The binder covers an acidic, partly hydrophobic surface of helices and loops on a PEP-CTERM sorting domain-containing protein from Planctomycetota. It is a 64-residue minibinder that engages this surface through two helices. All structures and outcomes are computed, with each mutation's effect inferred from a predicted interface rather than measured.

Target sequence: MALTPFAAAEVDLAWTGMGPYEEGFWSYDDGVSWDSPDRGTGLYGLLGLSVFNGGEYEGYCYEIEAPVSEAPVPYSILSIDDYNAELQARFSFVANLYDTWYEEAKIAAPEVRNAIGAALALLTNELMEENYDFIPGTWLVEDVQLQSSTTMGAVQFSGMTAEVEFFYGEMLLGLDFGTQEQMDGLVMYVSEEGFQAFVGYVPAPSALALLGLSGLASRRRRNA

Starting binder sequence: MKFKEFFTKFFKFKYKLGILVEMYEEKKDISDDNKEEQREQLKKSFKDFKEEYKKFREKYFKKS

A model of the two together, with the target as the first chain:
């Protein structure tokens, strides 16, 4: 195997708020405890797009038991090439999901965009954290779809609106493995200090945004 | 599209999906020689469900 360049950039990130989101409750213990939403620094399941450094970085957190930090803390930016086959398969599903829904959560009609963001957060968490019982090299779409429940398993959520449940179902039924092109630019942000990891895109530099490359046909609305 | 009308009819598919997921999750913890065969039958049922839902959805969204 050829050595890949390190993608081990580090960045100090402070959680500064949310993009599209909904509130909910979660359980860490197979539905036994629901009244402890802030076992870290978080108050509730704020389920949606997390925003860091005033909007310079963003993504969907997936370590729901861990807190976020409002003070800057170091994060490593990790490429999928640095992970084992299981994590690469999980990330592949996330990349395919985001190809359809990541921008939609930001540009959809106001009546539904928060539900789309919440559903994305839920399914990102399921894809990254669920205890799938796959044998390495035998991942099938249907196995992932059938094991990605928010109402069963160790981590569960409640308080979802019908709209969130609808979009979660649409996302779930549309799951597929991602292509290499879909995975390009998608990275994991990981804290060694125990704060929530998240999946997001590498931010476009201002010069690349000015050249219009980061604005290709995208139907997004951004105010930083 | 009218979300109210769609959701009124959607509940049947949500319920079916929930049943399939629950049955599949019950097989997750079984250490039985026929576990794989049982799961394959559930996946076949799930594929049929996906096709049925696709046809239902096409009535309301008319997109690809």
């Amino acid at each position: 195997m050829a050595l890949t360049p390190f993608a081990a950039a580090e960045v100090d990130l402070a959680w500064t708020g949310m993009g599209p989101y909904e509130e909910g409750f979660w359980s860490y213990d197979d539905g036994v405890s629901w009244d402890s939403p802030d076992r870290g620094t978080g108050l509730y399941g704020l389920l949606g797009l997390s925003v860091f450094n005033g909007g310079e970085y963003e993504g969907y957190c997936y370590e729901i038991e861990a807190p976020v930090s409002e003070a800057p803390v170091p994060y490593s930016i990790l490429s999928i090439d640095d992970y084992n086959a299981e994590l690469q398969a999980r990330f592949s599903f996330v990349a395919n999901l985001y190809d359809t829904w990541y921008e939609e959560a930001k540009i959809a009609a106001p009546e539904v965009r928060n539900a789309i963001g919440a559903a994305l957060a839920l399914l990102t968490n399921e894809l990254m954290e669920e205890n799938y019982d796959f044998i390495p090299g035998t991942w099938l779409v249907e196995d992932v779809q059938l094991q990605s429940s928010t109402t069963m398993g160790a981590v569960q959520f409640s308080g979802m609106t019908a709209e969130v449940e609808f979009f979660y179902g649409e996302m779930l039924l549309g799951l597929d493995f991602g292509t290499q092109e879909q995975m390009d630019g998608l990275v994991m942000y990981v804290s060694e200090e125990g704060f929530q990891a998240f999946v997001g895109y590498v931010p476009a530099p201002s010069a690349l945004a000015l050249l219009g490359l980061s604005g290709l046909a995208s139907r997004r609305r951004r105010n930083a | 599209m009218k979300f109210k009308e769609f959701f009124t009819k959607f509940f049947k598919f949500k319920y079916k999906l929930g049943i399939l997921v629950e049955m599949y999750e019950e097989k997750k913890d079984i250490s039985d020689d026929n576990k794989e065969e049982q799961r394959e039958q559930l996946k076949k049922s799930f594929k049929d469900f996906k096709e049925e839902y696709k046809k239902f959805r096409e009535k309301y969204f008319k997109k690809s």

Each candidate is built from and compared with the parent sequence, the best design so far. Mutations are always in the binder, whose mentioned positions run up to 62; residues numbered 130 and above are the target's.

The first candidate combines K35R and K50T in helix 2. K35 grazes D133, while K50 forms a salt bridge with E142, hydrogen-bonds to Q145 and packs against L173. Following these mutations, the binder is predicted to bind less tightly. No reliable pose emerges. Threonine probably lacks the reach and charge of K50, but either mutation could be responsible.

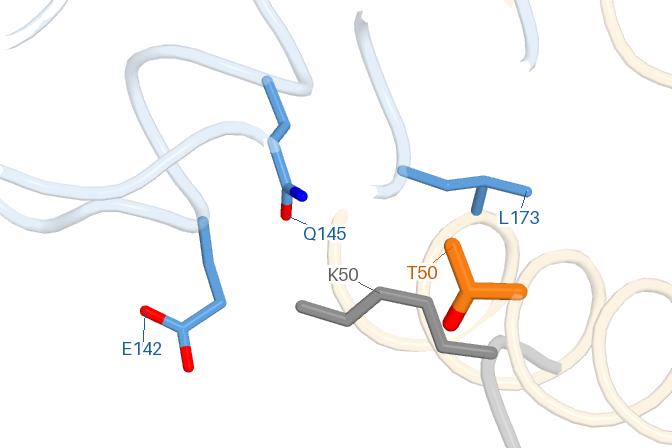
K50T beside target E142, Q145 and L173, with the old side chain gray, the new one orange and target residues blue. Only one of the repeated predictions is pictured each time, with dashes for its possible hydrogen bonds; the text follows the consensus of the predictions, so the two can differ.

K47R and R57K exchange basic residues in helix 2, where K47 lies against E142 and R57 pairs with E170. The predicted affinity exceeds that of the parent sequence, and both are carried forward. K57 keeps its salt bridge and R47 adds one to E142, a plausible but unisolated source of the gain.

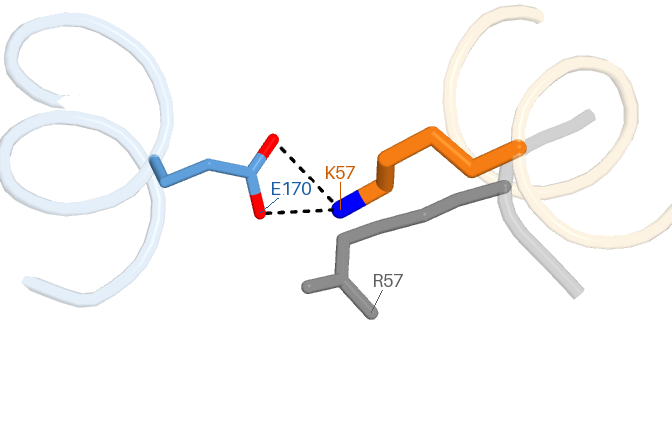
R57K with target E170.

K14E and R39Q replace the salt-bridge partners of E165 in helix 1 and D133 in helix 2. The model finds the pair destabilizing for binding. E14 places negative charge beside E165 and Q39 makes no lasting contact, suggesting that these carboxylates favor positive partners.

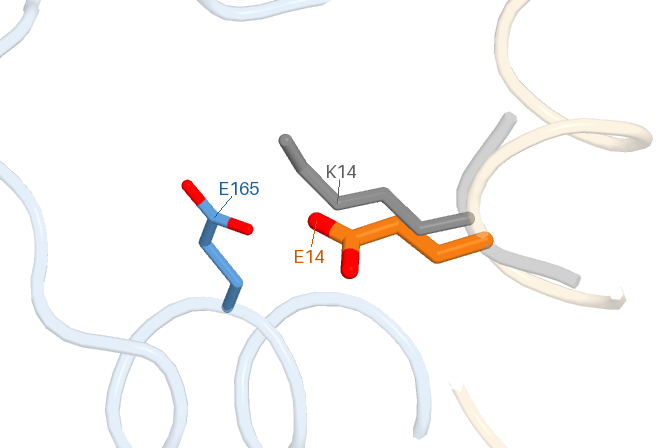
K14E with target E165.

The next candidate carries F6E, F46T and K50Q. F6 rests on F166, F46 lies against E142, Q145, L146 and L173, and K50 contacts E142 and L173. With these in place, predicted engagement is far worse than for the parent sequence. The model finds no dependable pose, perhaps because aromatic packing and a positive charge disappear together.

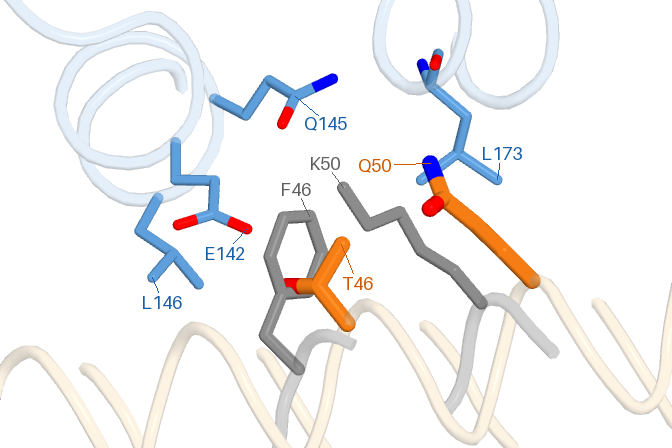
F46T and K50Q laid onto the earlier design's pose, with target E142, Q145, L146 and L173.

K28R alters a helix 1 lysine that packs against D133 and hydrogen-bonds to Q147 and the N131 backbone. Following this mutation, the binder is expected to bind about as tightly as the parent sequence, which is retained. Arginine gains a salt bridge with E130 but gives up Q147, apparently an even trade.

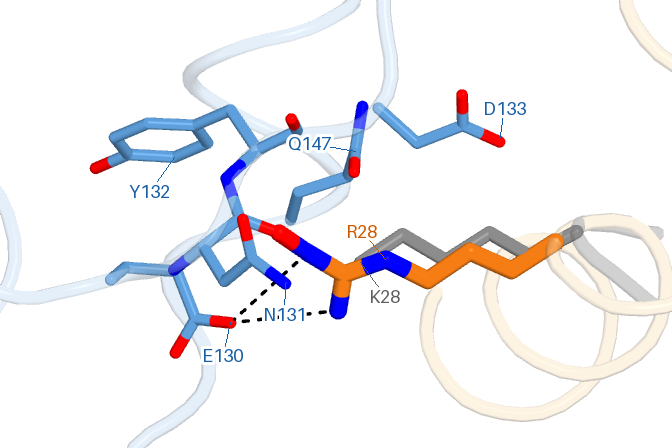
K28R with target E130, N131, Y132, D133 and Q147.

E25Y changes a helix 1 glutamate that only brushes L146, Q147 and M152. The computed affinity exceeds that of the parent sequence, and Y25 is kept. Tyrosine hydrogen-bonds to the Q147 backbone and packs against Q147, M152 and G153. Its ring likely fills underused space, while also removing a negative charge near an acidic surface.

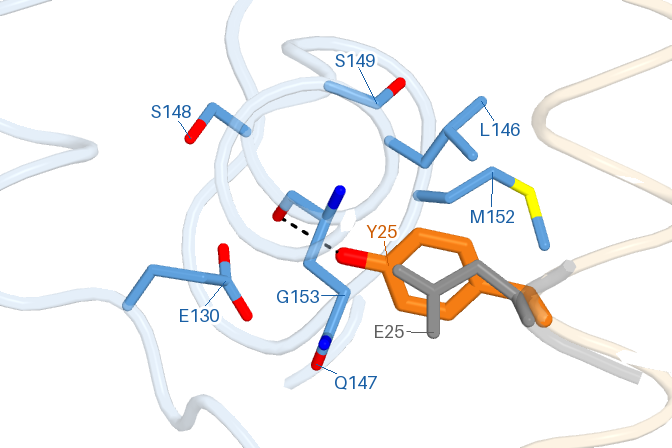
E25Y with target E130, L146, Q147, S148, S149, M152 and G153.

K35R now appears alone, with K35 forming a salt bridge to D133 in the parent sequence. The prediction is strongly destabilizing for binding. Arginine keeps that bridge, so the contacts do not explain the loss. This mutation may also have contributed to the first candidate's result.

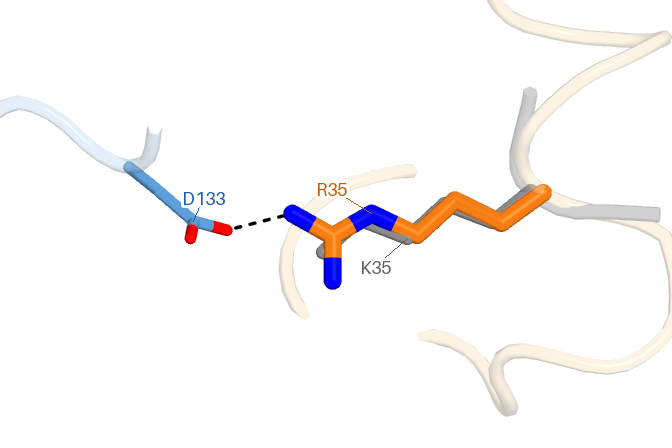
K35R with target D133.

F6A and Y24W both lie in helix 1. F6 contacts F166, and Y24 hydrogen-bonds to D143 and Q147 while packing against L146 and Q147. With both in place, the modelled target is engaged less well than by the parent sequence. Alanine falls short of F166, and tryptophan keeps the packing but loses the hydrogen bonds made by tyrosine. Either loss could matter.

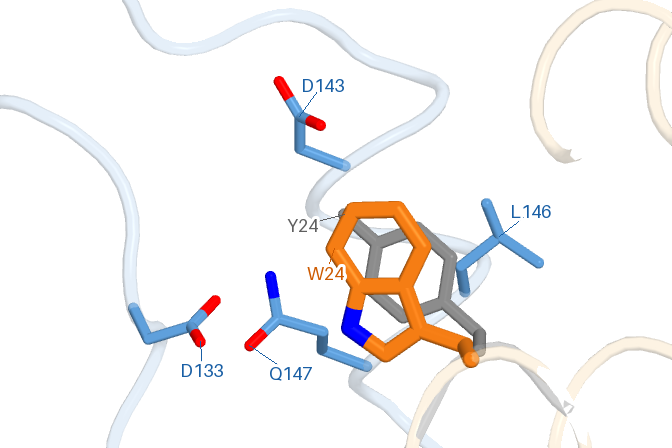
Y24W with target D133, D143, L146 and Q147.

V21Q and K43R follow. V21, in helix 1, touches S149 and M152; K43, in helix 2, lies against E142 and pairs with D143. The binder is then predicted to bind more tightly, and becomes the parent sequence. Q21 hydrogen-bonds to the Q145 backbone and packs against L146 and S149, while R43 keeps the salt bridge and reaches L140. Both longer side chains may contribute.

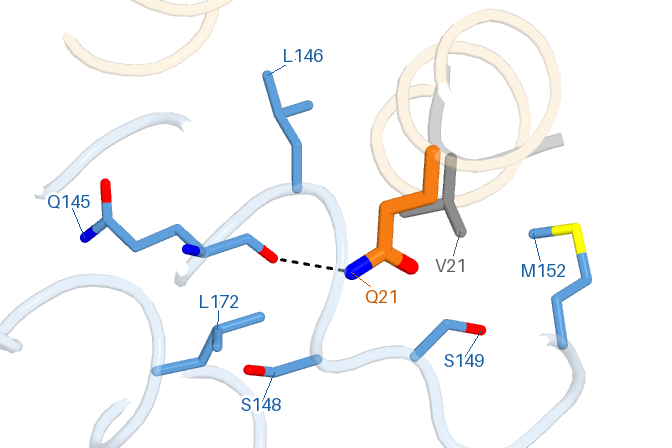
V21Q with target Q145, L146, S148, S149, M152 and L172.

F6L and F46L replace the rings facing F166 and the patch around L146. The expected affinity roughly equals that of the parent sequence, and neither is adopted. L6 still meets F166, and L46 retains its neighbors except L173, which binder L17 now contacts. Hydrophobic bulk may matter more here than aromaticity.

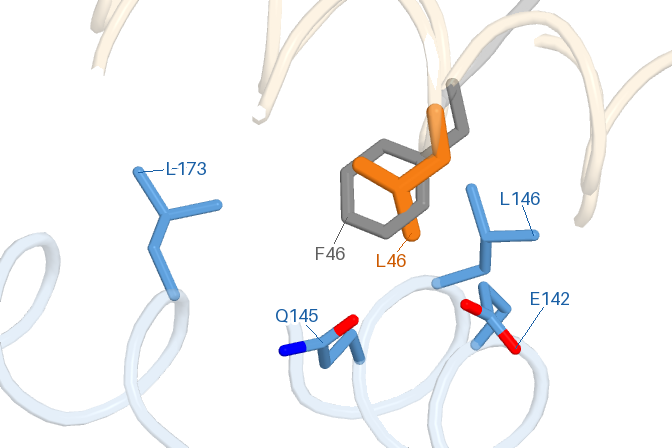
F46L with target E142, Q145, L146 and L173.

F3L is paired with F6L in helix 1, where F3 has no persistent target contact and F6 rests on F166. The computed effect is about neutral for binding, leaving the parent sequence unchanged. L3 stays clear of the target, and leucine again appears adequate against F166.

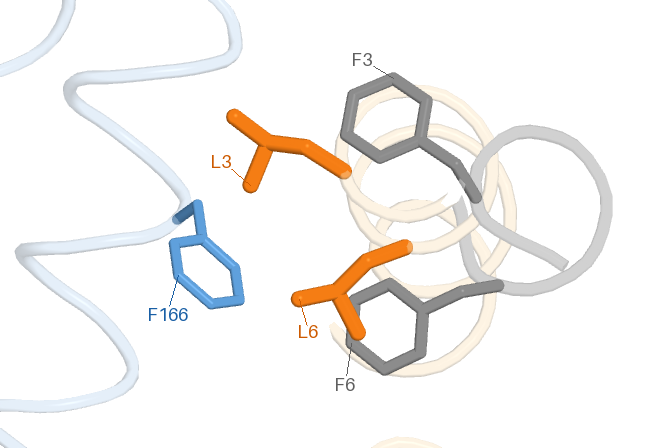
F6L and F3L with target F166.

G18V and L20Y enlarge helix 1 residues that merely skim M152 and L146, respectively. With these in place, the target is predicted to be engaged about as well as by the parent sequence, which stands. V18 makes no stable contact and Y20 still only skims L146, so the extra bulk seems unused. Binder K14 switches from E165 to E170.

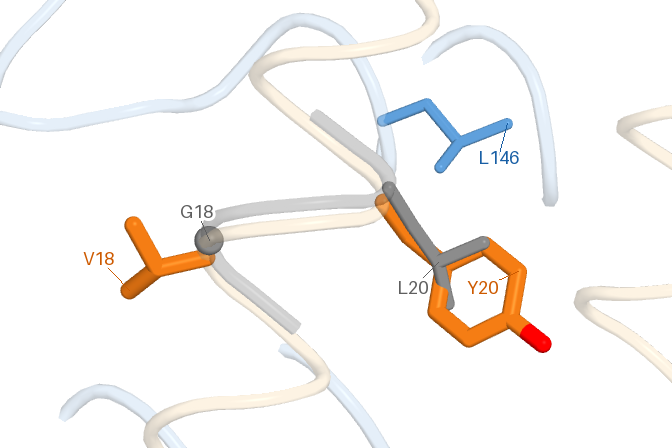
L20Y and G18V with target L146.

Q21E and Y53E alter residues that hydrogen-bond to the Q145 backbone and, from helix 2, to E170. Following these mutations, the binder is expected to bind far less tightly. E21 still packs against L146 and S149, and E53 against L173, but both hydrogen bonds vanish. Charged glutamate cannot donate such bonds and is probably repelled by this surface; the individual effects are unresolved.

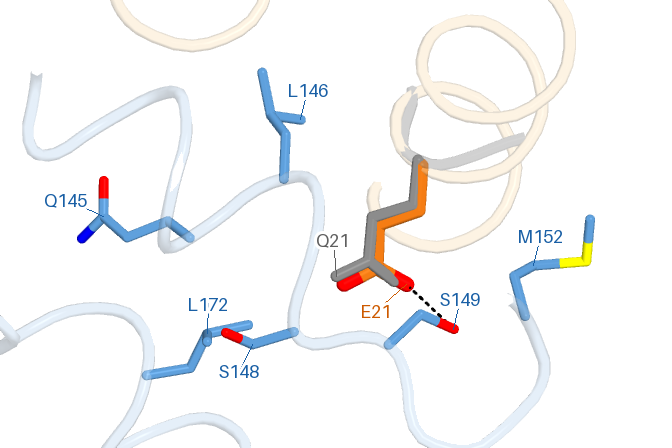
Q21E with target Q145, L146, S148, S149, M152 and L172.

K62R affects a loop residue near the binder's C-terminus that has no regular target contact. The modelled affinity is about equal to that of the parent sequence, and the mutation is not kept. Arginine likewise stays off the interface, which likely explains the result.

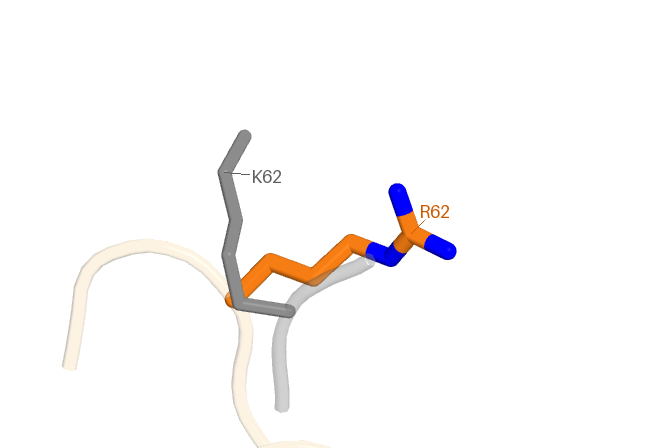
K62R, with no target residue close enough to be drawn.

Another candidate combines F3L, F10W and R39K. F3 lies off the interface, F10 packs against F166 from helix 1, and R39 pairs with D133. The set is predicted to be stabilizing for binding and is carried forward. L3 remains out of contact, W10 spans E165 and F166, and K39 keeps the salt bridge. Binder Y24 gains a hydrogen bond to D133 as K35 loses its bridge there. Broader packing or this rearrangement may help, but no mutation is isolated.

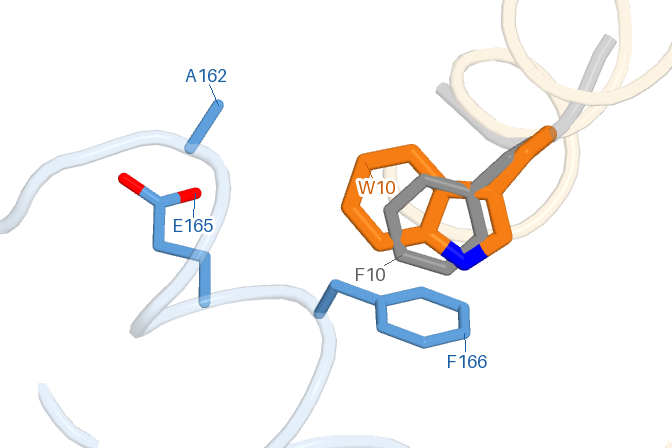
F10W with target A162, E165 and F166.

K14R, K28Y and F49W come next. K14 pairs with E165, K28 contacts N131, D133 and Q147, and F49 rests on L173 from helix 2. With these in place, computed engagement is worse than for the parent sequence. R14 and W49 preserve their contacts, whereas Y28 holds none and binder Y24 loses D133. Position 28 is thus the likeliest cause, perhaps needing a flexible, basic side chain.

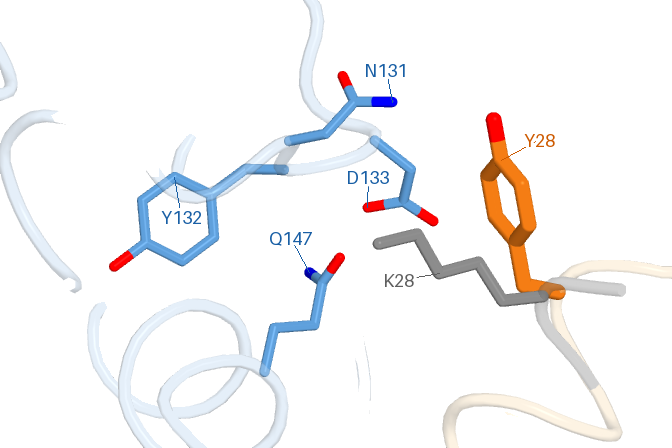
K28Y with target N131, Y132, D133 and Q147.

Q21R replaces the glutamine that bonds to the Q145 backbone and lies against L146 and S149. Following this mutation, the binder is predicted to bind less tightly. Arginine keeps those contacts and adds a backbone hydrogen bond to S148, yet Y24 again loses D133. The larger side chain may disturb the fit nearby, though the contacts give no clear explanation.

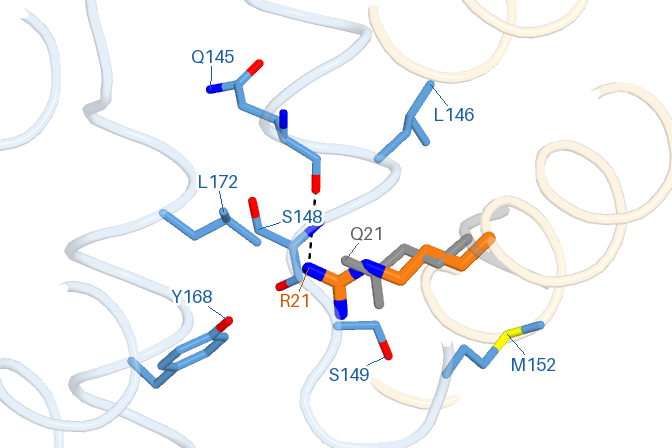
Q21R with target Q145, L146, S148, S149, M152, Y168 and L172.

F7I and W10F change helix 1 rings that both touch F166, with W10 also meeting E165. The predicted affinity approximately equals that of the parent sequence, which is retained. I7 reaches A162, E163 and F166, F10 loses E165, and binder L3 now meets F166. Either the changes offset each other or tryptophan contributes little.

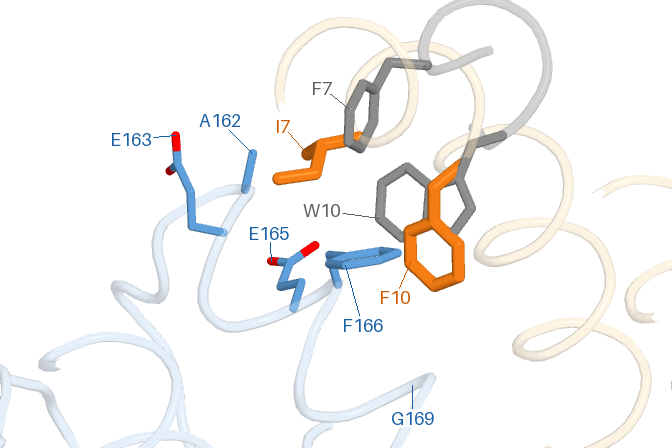
W10F and F7I with target A162, E163, E165, F166 and G169.

The best design overall carries F3L, F10W, V21Q, E25Y, R39K, K43R, K47R and R57K. Its interface is modelled with confidence, and it is predicted to bind far better than the starting design.

Final binder sequence: MKLKEFFTKWFKFKYKLGILQEMYYEKKDISDDNKEEQKEQLRKSFRDFKEEYKKFKEKYFKKS

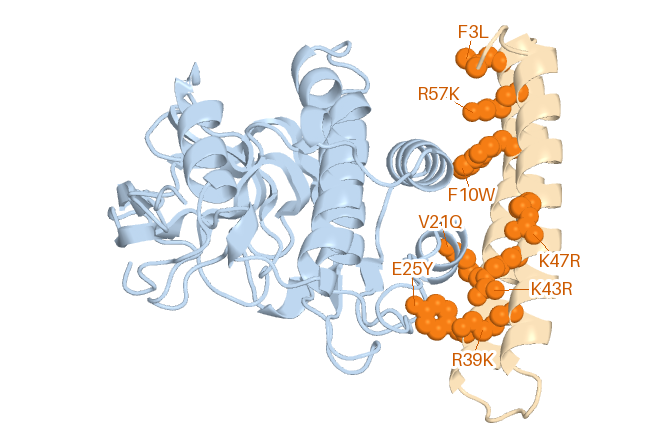
The whole final complex, with the target pale blue, the binder pale orange and side chains that differ from the start as orange spheres.

The predictions favor hydrophobic side chains at binder positions 6, 7 and 10 around target F166, and at 46 and 49 against the L146 and L173 patch. Leucine appears tolerated at 6 and 46, whereas candidates with small or polar replacements fare worse. Hydrogen-bond donors suit the neighboring polar groups: glutamine at 21 for the Q145 backbone, and tyrosine at 24 for D133, D143 and Q147, at 25 for the Q147 backbone, and at 53 for E170. Y25 is the only gain traced to a single mutation.

Around this packing, the predictions favor basic residues: K14 facing E165, lysine or arginine at 28 near N131 and D133, K39 facing D133, R43 facing D143, R47 facing E142, K50 beside Q145 and K57 facing E170. They disfavor candidates that bring glutamate into the interface or remove these donors and charges. Arginine is not a universal improvement, however, and is best avoided at 21 and 35, where it lowers predicted binding despite preserving the local contacts.